Engineer: The surface this nanobody covers is a mostly helical patch on an AraC family transcriptional regulator from Paenibacillus macquariensis.

The target sequence is: TFANQDSNLVLQLLQEMDQQAGQMNRVVAIAQEFIMEHYNEDSTLGKVSGIVHLSEGYFSTLFSNAVGETFKEFVTKVRMKKAMESMKKEPYLKIYEIAERTGYASTEHFSRVFKKATGVSPNQFMRSVSK

The starting nanobody is: QVQLVESGGGLVQAGGSLRLSCAASGRTSSIATMGWFRQAPGKEREFVAAILLKVGFTYYADSVKGRFTISRDNAKNTVYLQMNSLKPEDTAVYYCAAEEPTDDDDDDEPLEYWGQGTQVTVSS

Computed backbone of the complex, before any changes:
């Protein structure tokens, strides 16, 4: 059961992959840990592939096969989770501030991605958590 | 268009646990959020917990954080409220609620659906 979509779950997955042992699993585990720390930055795919000394294309394929979703999808999920956590924890933040903190230069782009991922607009979510 | 049915309420001693269920039927694809509210005698209805169905993100009232856990089973269109370390202050009628997404204009109120409620009584 995925009762908690925070960094603890991702860390548990990284630890389990390490326990199963394999150099390919280690590469993916490093990538997932890097994403948890750097999700809001530009060129995350380029940075991670550079760290593990693989081409972006090869790393992308490796990641998606091992994780079950694309690198971009995984980063987006992390960003949206962090956005929701920020809205809950700091309900006084403006939507543009949350977008910026989670790696989006355009508030409009953030809002579309947020609604697609979560099913509600950022404003509806903020009202719900601001009780 | 959406019906919500709660179950799992009852009498339990302080420190005990209960698990509430809420099954949704009807046009459930229109529902974005499900959650729980409660109303104790003589008090206003208060928020307890909610979950965004698409992503599983949860949030809780301060009074229940760390003791209650909301979860979902999308295949059954059901949400659950696991209530641990129950206190007499948790005694209330618990209502399941569901909410549709709103349009982005300022005068939108979300369409809401409510269950009939299930009694939870926590004795000393």
């Amino acid at each position: 059961t995925f009762a908690n979509q925070d960094s603890n779950l991702v860390l548990q997955l990284l630890q389990e992959m390490d326990q199963q042992a394999g150099q390919m699993n280690r590469v993916v585990a490093i990538a997932q840990e890097f994403i948890m720390e750097h999700y809001n930055e530009d060129s995350t795919l380029g940075k991670v592939s550079g760290i593990v000394h693989l081409s972006e294309g090869y790393f992308s394929t490796l990641f998606s096969n091992a994780v079950g979703e694309t690198f971009k999808e995984f980063v987006t999920k992390v960003r949206m989770k962090k956005a929701m956590e920020s809205m809950k924890k700091e309900p006084y933040l403006k939507i543009y501030e949350i977008a910026e903190r989670t790696g989006y230069a355009s508030t409009e782009h953030f809002s579309r991605v947020f609604k697609k991922a979560t099913g509600v607009s950022p404003n509806q979510f903020m009202r719900s958590v601001s009780k | 268009q959406v019906q919500l049915v709660e179950s799992g309420g009852g009498l339990v001693q302080a420190g005990g646990s209960l698990r509430l269920s809420c099954a949704a039927s009807g046009r459930t694809s229109s529902i974005a959020t499900m959650g729980w509210f409660r109303q104790a005698p003589g008090k206003e209805r208060e928020f307890v917990a909610a979950i965004l169905l698409k992503v599983g993100f949860t949030y809780y009232a301060d009074s229940v954080k760390g003791r209650f856990t909301i979860s979902r089973d999308n295949a059954k269109n059901t949400v659950y409220l696991q209530m641990n370390s129950l206190k007499p202050e948790d005694t209330a009628v618990y209502y399941c609620a569901a909410e549709e997404p709103t349009d982005d204009d300022d005068d939108d109120e979300p369409l809401e659906y409510w269950g009939q409620g299930t009694q939870v009584t926590v004795s000393s």

How do they meet?

Analyst: Every structure and outcome here comes from computation, and only experiments could confirm them. Numbering runs sequentially along each chain, with no antibody scheme.

The target presents one helical stretch bearing Met84, Glu85 and Lys88, another bearing Lys116 to Thr118, a loop from Gly119 to Ser121, and a helix bearing Asn123 to Val129. The nanobody's second binding loop, CDR2, lies across these helices through Leu52, Lys54, Val55, Phe57 and Tyr59. In CDR3, Glu99, Glu100 and Thr102 form hydrogen bonds with target Gln124.

Engineer: The first step is L52E+Y59S, both in CDR2. What happens?

Analyst: The modelled interface deteriorates sharply. Originally, Leu52 rests against target Phe125, and Tyr59 against target Lys88, Ser128 and Val129. The variant has no reliable placement, so its contacts are unknown. A charge beside a nonpolar ring and the loss of tyrosine's broad surface could each hurt, but this pair cannot separate them.

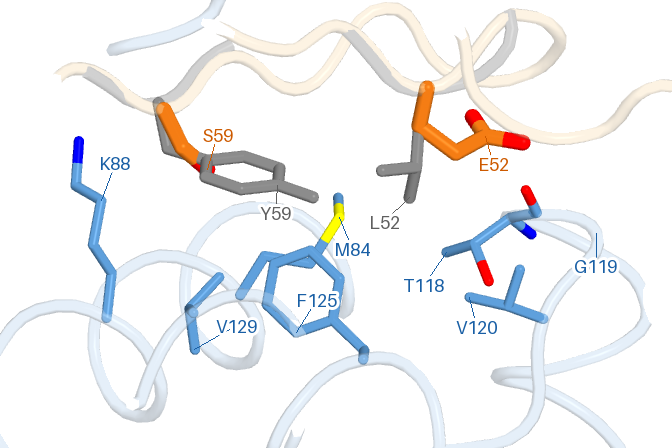
L52E+Y59S is overlaid on the earlier pose near target Lys88, Phe125 and Val129, with old side chains gray, new ones orange and target residues blue. These views use one predicted model apiece and draw its polar contacts as dashes; some don't hold up in repeat predictions, and the text doesn't count them.

Engineer: What about T102Y, in CDR3?

Analyst: The modelled interface is essentially unchanged, so the start remains the running best. Threonine touches target Gln124 and hydrogen-bonds to it through both backbone and side chain. Tyrosine keeps the packing and backbone bond, loses the side-chain bond and reaches target Arg127. The gain and loss may roughly cancel.

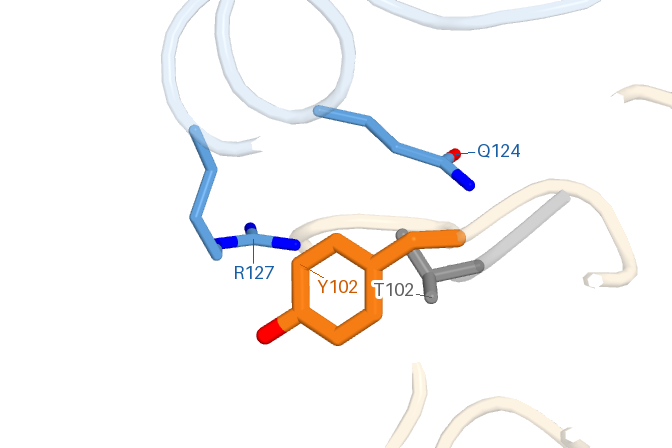
T102Y is shown beside target Gln124 and Arg127.

Engineer: How does V55L+Y59L fare in CDR2?

Analyst: It causes a large deterioration. Val55 normally nestles against target Met84 and Thr118, while Tyr59 spans target Lys88, Ser128 and Val129. With both leucines, no dependable binding arrangement emerges. Hydrophobic character alone seems insufficient, though neither replacement can be blamed individually.

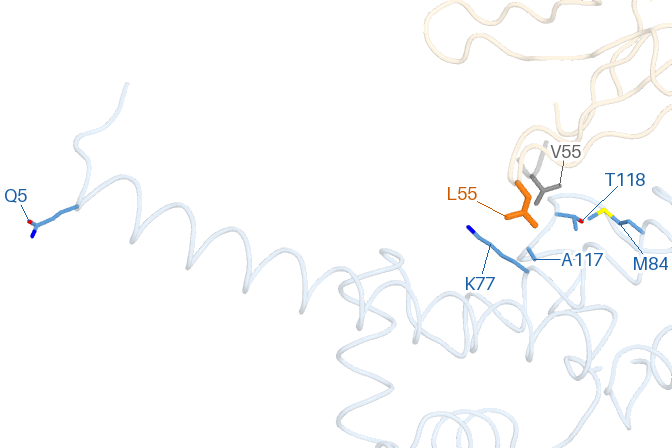
The V55L replacement appears with target Met84, Ala117 and Thr118.

Engineer: And K54I, in the same loop?

Analyst: The modelled interface deteriorates severely. Lys54 hydrogen-bonds to the backbone of target Lys116 and lies along Ala117 and Thr118. The isoleucine variant cannot be positioned with confidence. Lysine's flexible chain and amino group suit the exposed carbonyls at a helix end, and isoleucine's inability to supply that bond may explain the loss.

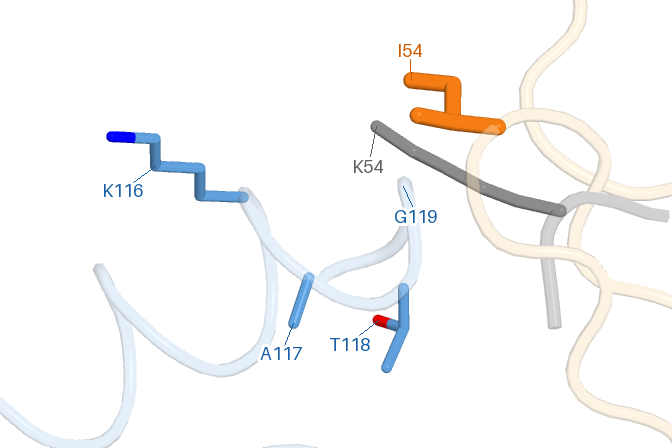
K54I is drawn with target Lys116, Ala117, Thr118 and Gly119.

Engineer: What does V55F do?

Analyst: It makes the modelled interface much worse. Valine's fit against target Met84 and Thr118 gives way to an uncertain placement of the nanobody. Phenylalanine is also nonpolar, but its ring may need more room than this spot offers.

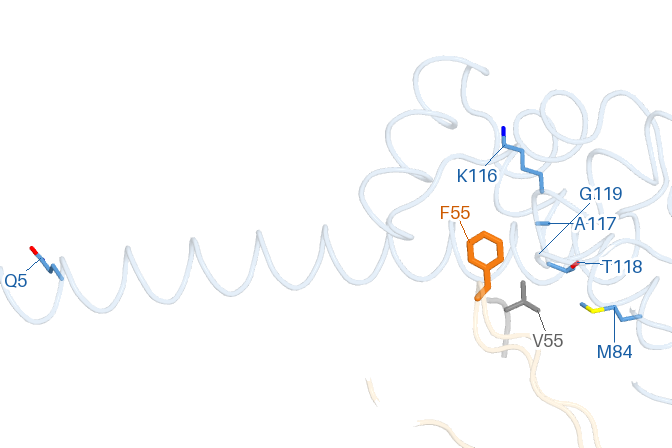
V55F is shown near target Met84, Ala117 and Thr118.

Engineer: And V55Q at that position?

Analyst: Again the modelled interface deteriorates greatly, leaving no trustworthy contacts to compare. Glutamine brings a longer, polar side chain to where valine meets target Met84 and Thr118. Every replacement tried here is larger than valine and lacks its branch near the backbone, so compact shape may matter.

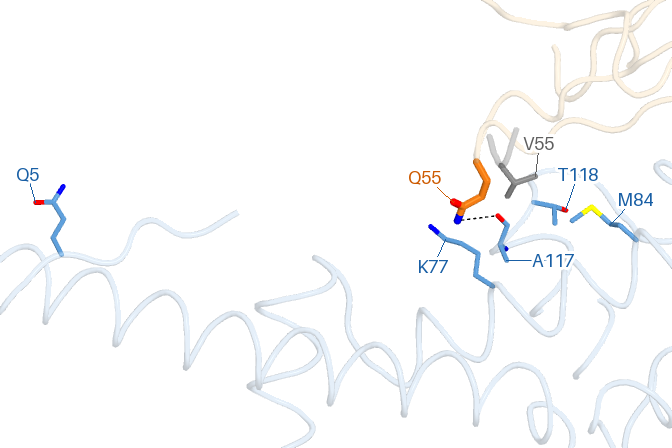
V55Q appears alongside target Lys77, Met84 and Thr118.

Engineer: Over in CDR3, what follows from E99D?

Analyst: A steep deterioration follows. Glu99 hydrogen-bonds to target Gln124, whereas the aspartate variant finds no convincing position on the target. Aspartate keeps the charge but is one carbon shorter, which suggests that charge without reach is insufficient.

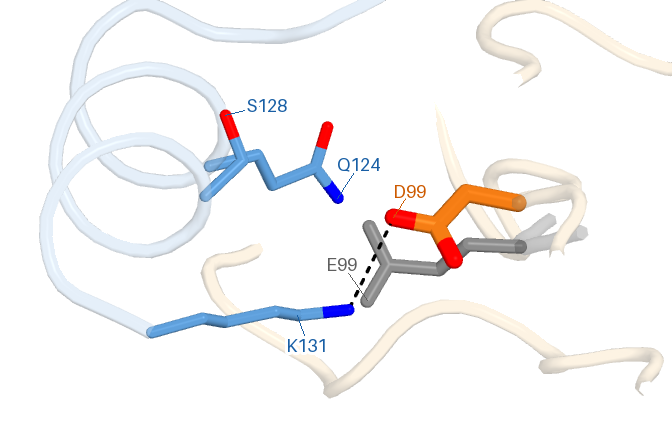
E99D is drawn near target Gln124, Ser128 and Lys131.

Engineer: How about F57E+E99S, spanning CDR2 and CDR3?

Analyst: The modelled interface comes out far worse. Phe57 ordinarily lies against target Met84, Glu85, Lys88 and Phe125, and Glu99 bonds to target Gln124. The variant's placement is unresolved. Glutamate at 57 removes aromatic packing and might repel target Glu85, while serine at 99 may be too short for the bond. Either could be responsible.

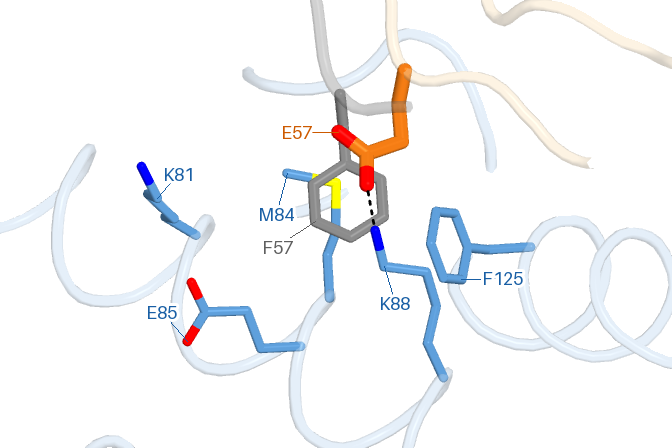
The F57E replacement is shown among target Met84, Glu85, Lys88 and Phe125.

Engineer: What is the result of A32K, in CDR1?

Analyst: The modelled interface deteriorates heavily. Ala32 only grazes target Gly119 and Val120, and with lysine the complex is too uncertain to read. A long, charged side chain may not fit beside that loop, since light contact need not mean spare room.

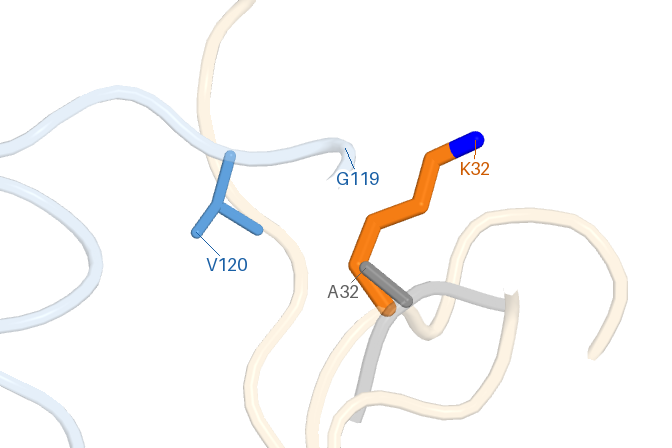
A32K appears beside target Gly119 and Val120.

Engineer: Back in CDR2, what does L52Y give?

Analyst: It gives a much poorer modelled interface. Leucine touches target Phe125, but the tyrosine variant has no well-defined binding position. Its hydroxyl may be hard to accommodate in these largely nonpolar surroundings, because burying a polar group without a partner is costly.

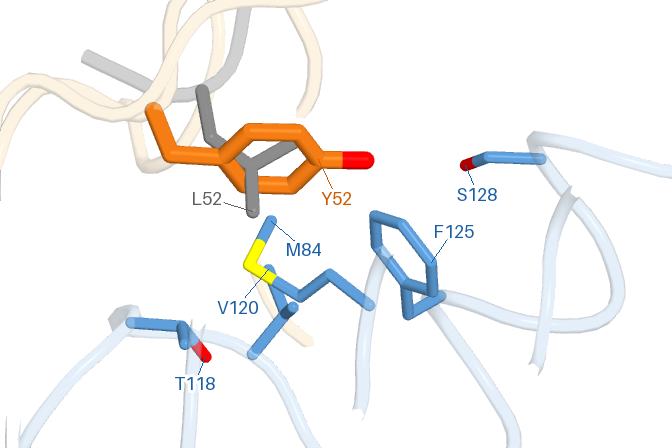
L52Y is drawn with target Met84, Val120, Phe125 and Ser128.

Engineer: Where does E99L leave things?

Analyst: Far behind the running best, with a badly deteriorated modelled interface. Leucine's side chain cannot reproduce glutamate's hydrogen bond to target Gln124, and no credible new arrangement appears. Together, the variants at 99 suggest a need for both length and polarity.

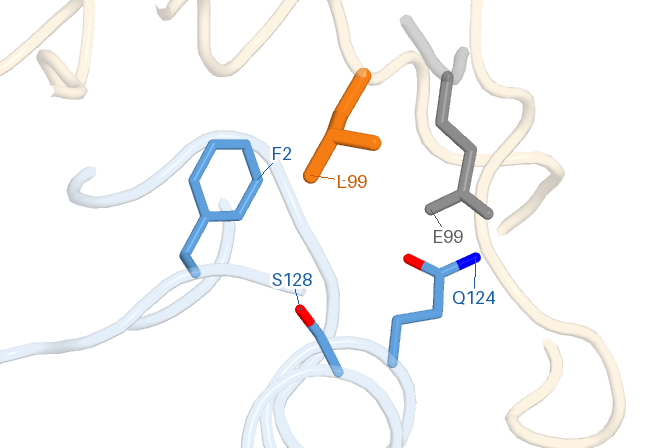
E99L is shown near target Gln124 and Ser128.

Engineer: And P101H, further along CDR3?

Analyst: This step brings a major deterioration. Pro101 makes only glancing contact with target Gly119 and Gln124, and the histidine variant cannot be placed reliably. Those contacts do not explain the result. Proline restricts the backbone, so it may help hold the loop in shape.

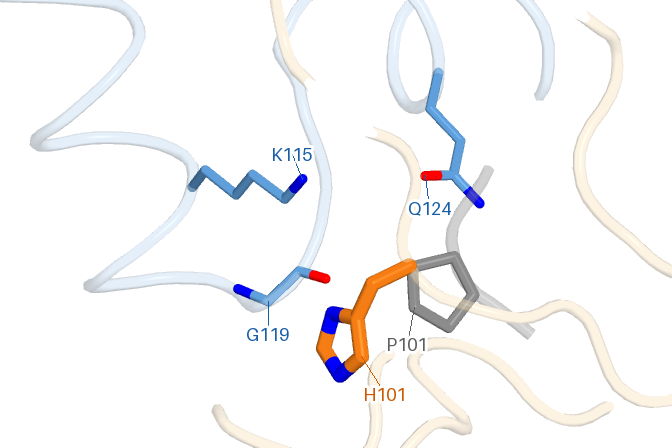
P101H appears with target Lys115, Gly119 and Gln124.

Engineer: What happens with L52F+F57I in CDR2?

Analyst: The modelled interface deteriorates drastically, and the start is still the running best. Leu52 and Phe57 both meet target Phe125, with Phe57 also covering target Met84, Glu85 and Lys88. Adding a ring at one position and removing one at the other leaves the binding geometry unsettled. This step alone cannot show which matters.

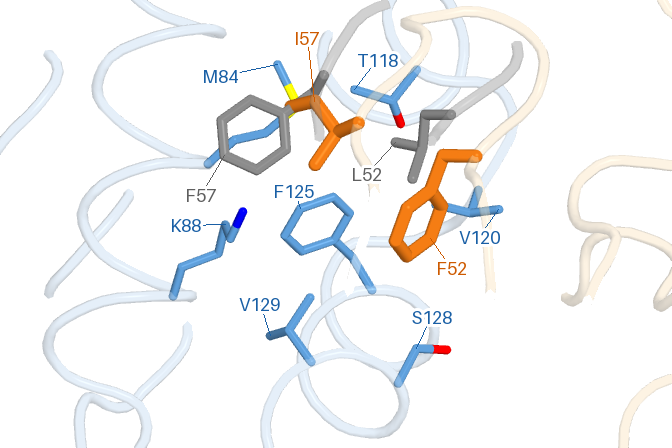
L52F+F57I is drawn among target Met84, Lys88, Val120 and Phe125.

Engineer: What about Y59S alone?

Analyst: The deterioration is large. Tyrosine's contacts with target Lys88, Ser128 and Val129 have no dependable counterpart in the variant, probably because serine is too small to span them. This replacement could account for the first step's result by itself, so the effect of L52E remains unknown.

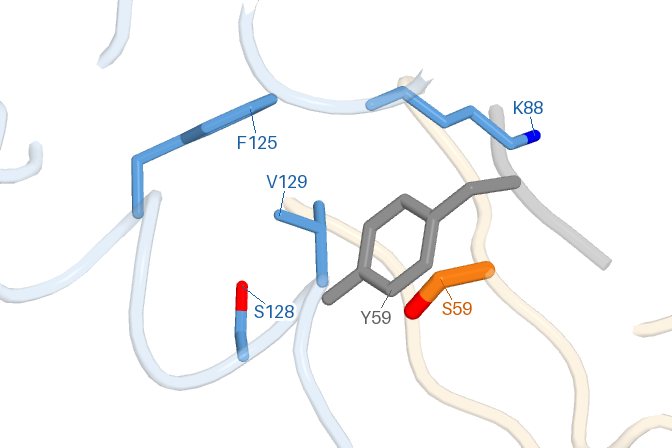
Y59S is shown with target Lys88, Phe125, Ser128 and Val129.

Engineer: And L52F alone?

Analyst: The modelled interface improves, and this becomes the running best. Where leucine meets only target Phe125, phenylalanine also reaches Val120, Ser128 and Val129. The ring appears to fill available space without the hydroxyl that tyrosine brings. This also points to F57I as the problem in the earlier pair, at least alongside Phe52.

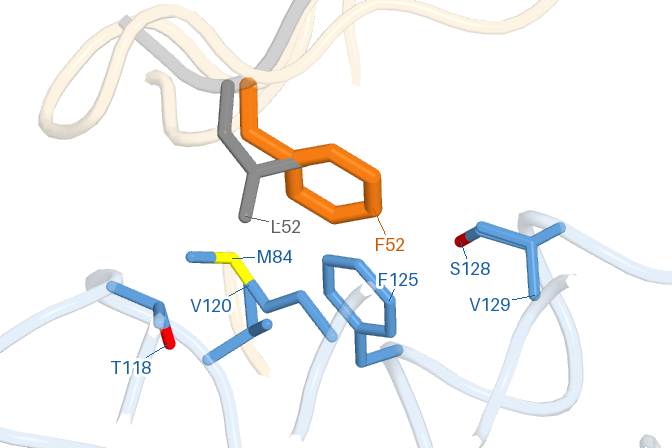
L52F appears among target Val120, Phe125, Ser128 and Val129.

Engineer: With L52F carried forward, what does T102Y do?

Analyst: This time it improves the modelled interface and joins the running best. Tyr102 retains threonine's backbone hydrogen bond and packing with target Gln124, while giving up the side-chain bond. These contacts do not account for the gain. Since the same replacement is neutral with Leu52, its value seems to depend on the rest of the binder.

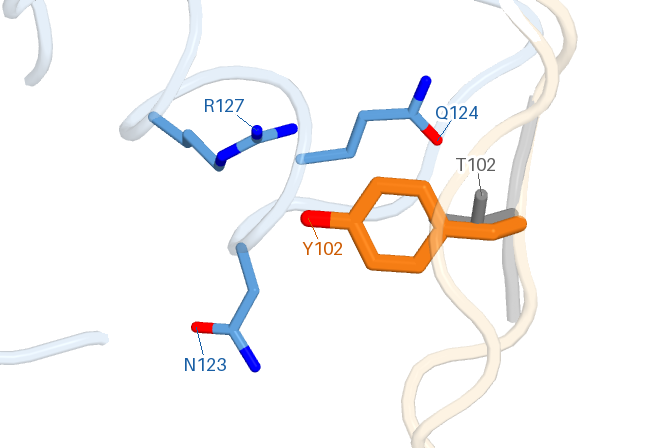
T102Y is drawn beside target Asn123, Gln124 and Arg127.

Engineer: On top of those two, how does T33I+P110G fare, in CDR1 and CDR3?

Analyst: The modelled interface improves, and both replacements are kept. Neither Thr33 nor Pro110 has a consistent target contact. Ile33 now leans against target Val120, while Gly110 still has none. Binder Tyr59 also gains a hydrogen bond to the backbone of target Ser128. Pairing isoleucine with valine is a plausible hydrophobic gain, but glycine could alter the loop's flexibility, so the credit cannot be assigned.

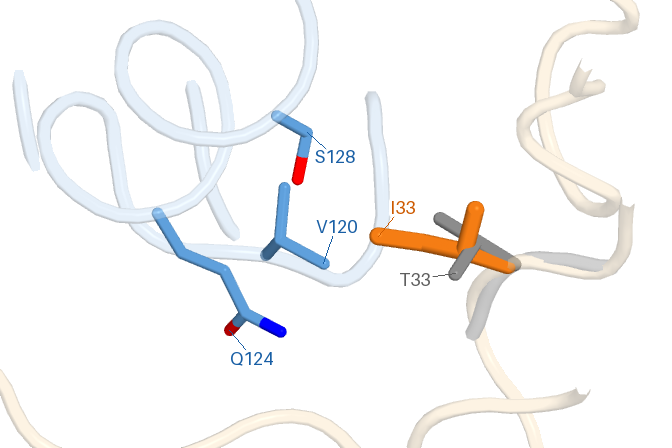
The T33I replacement is shown near target Val120, Gln124 and Ser128.

Engineer: From that design, what comes of F57N in CDR2?

Analyst: The modelled interface deteriorates sharply, so Phe57 stays. Its ring sits against target Met84, Lys88 and Phe125, whereas the smaller, polar asparagine only brushes Met84 and Phe125. Hydrogen bonds appear elsewhere, between the binder's Tyr102 backbone and target Ser121, and between binder Asp104 and the target's Asn123 backbone. They apparently cannot make up for the lost packing.

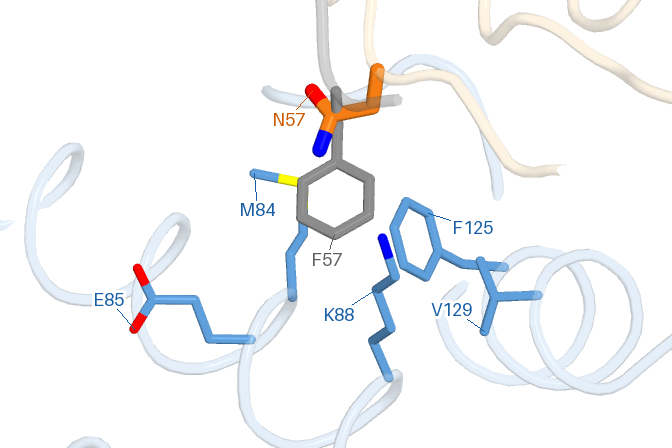
F57N appears with target Met84, Lys88 and Phe125.

Engineer: Which design is best overall?

Analyst: It carries T33I+L52F+T102Y+P110G. Its modelled interface is far better than the starting one, although the prediction is only moderately confident.

Its sequence is: QVQLVESGGGLVQAGGSLRLSCAASGRTSSIAIMGWFRQAPGKEREFVAAIFLKVGFTYYADSVKGRFTISRDNAKNTVYLQMNSLKPEDTAVYYCAAEEPYDDDDDDEGLEYWGQGTQVTVSS

In the final model, binder Tyr102 also touches and hydrogen-bonds to target Arg127. Binder Asp104 hydrogen-bonds to target Ser121 and rests against Asn123.

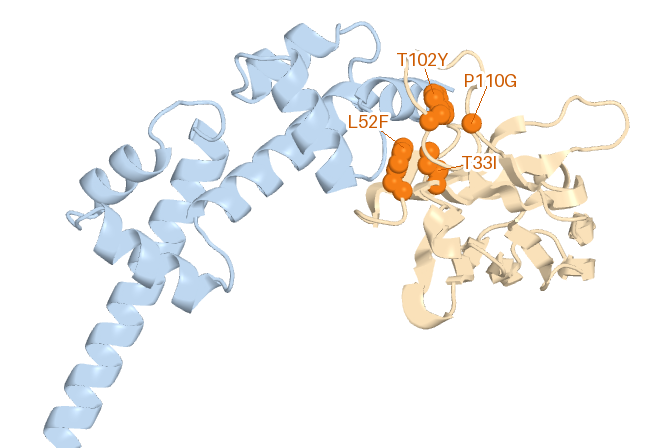
The whole final complex shows the target in pale blue and the binder in pale orange, with side chains that differ from the start as orange spheres.

Engineer: So what does this target want from a binder?

Analyst: The predictions favor an aromatic cluster in CDR2: Phe52 against target Val120, Phe125, Ser128 and Val129, Phe57 against target Met84, Lys88 and Phe125, and Tyr59 against target Ser128 and Val129. Beside it, they favor compact Val55 at target Met84 and Thr118, and Lys54 donating a hydrogen bond to the target's Lys116 backbone.

In CDR3, they favor backbone bonds from Glu100 and Tyr102 to target Gln124, with tyrosine helping once Phe52 is present. Pro101 and Glu99 are preferred to the alternatives tried, although Glu99's initial bond is not among the final contacts. Nonpolar Ile33 at target Val120 is supported only together with Gly110.

They disfavor a long, charged residue at binder position 32, tyrosine at 52, isoleucine at 54, larger side chains at 55, and removing the rings at 57 or 59.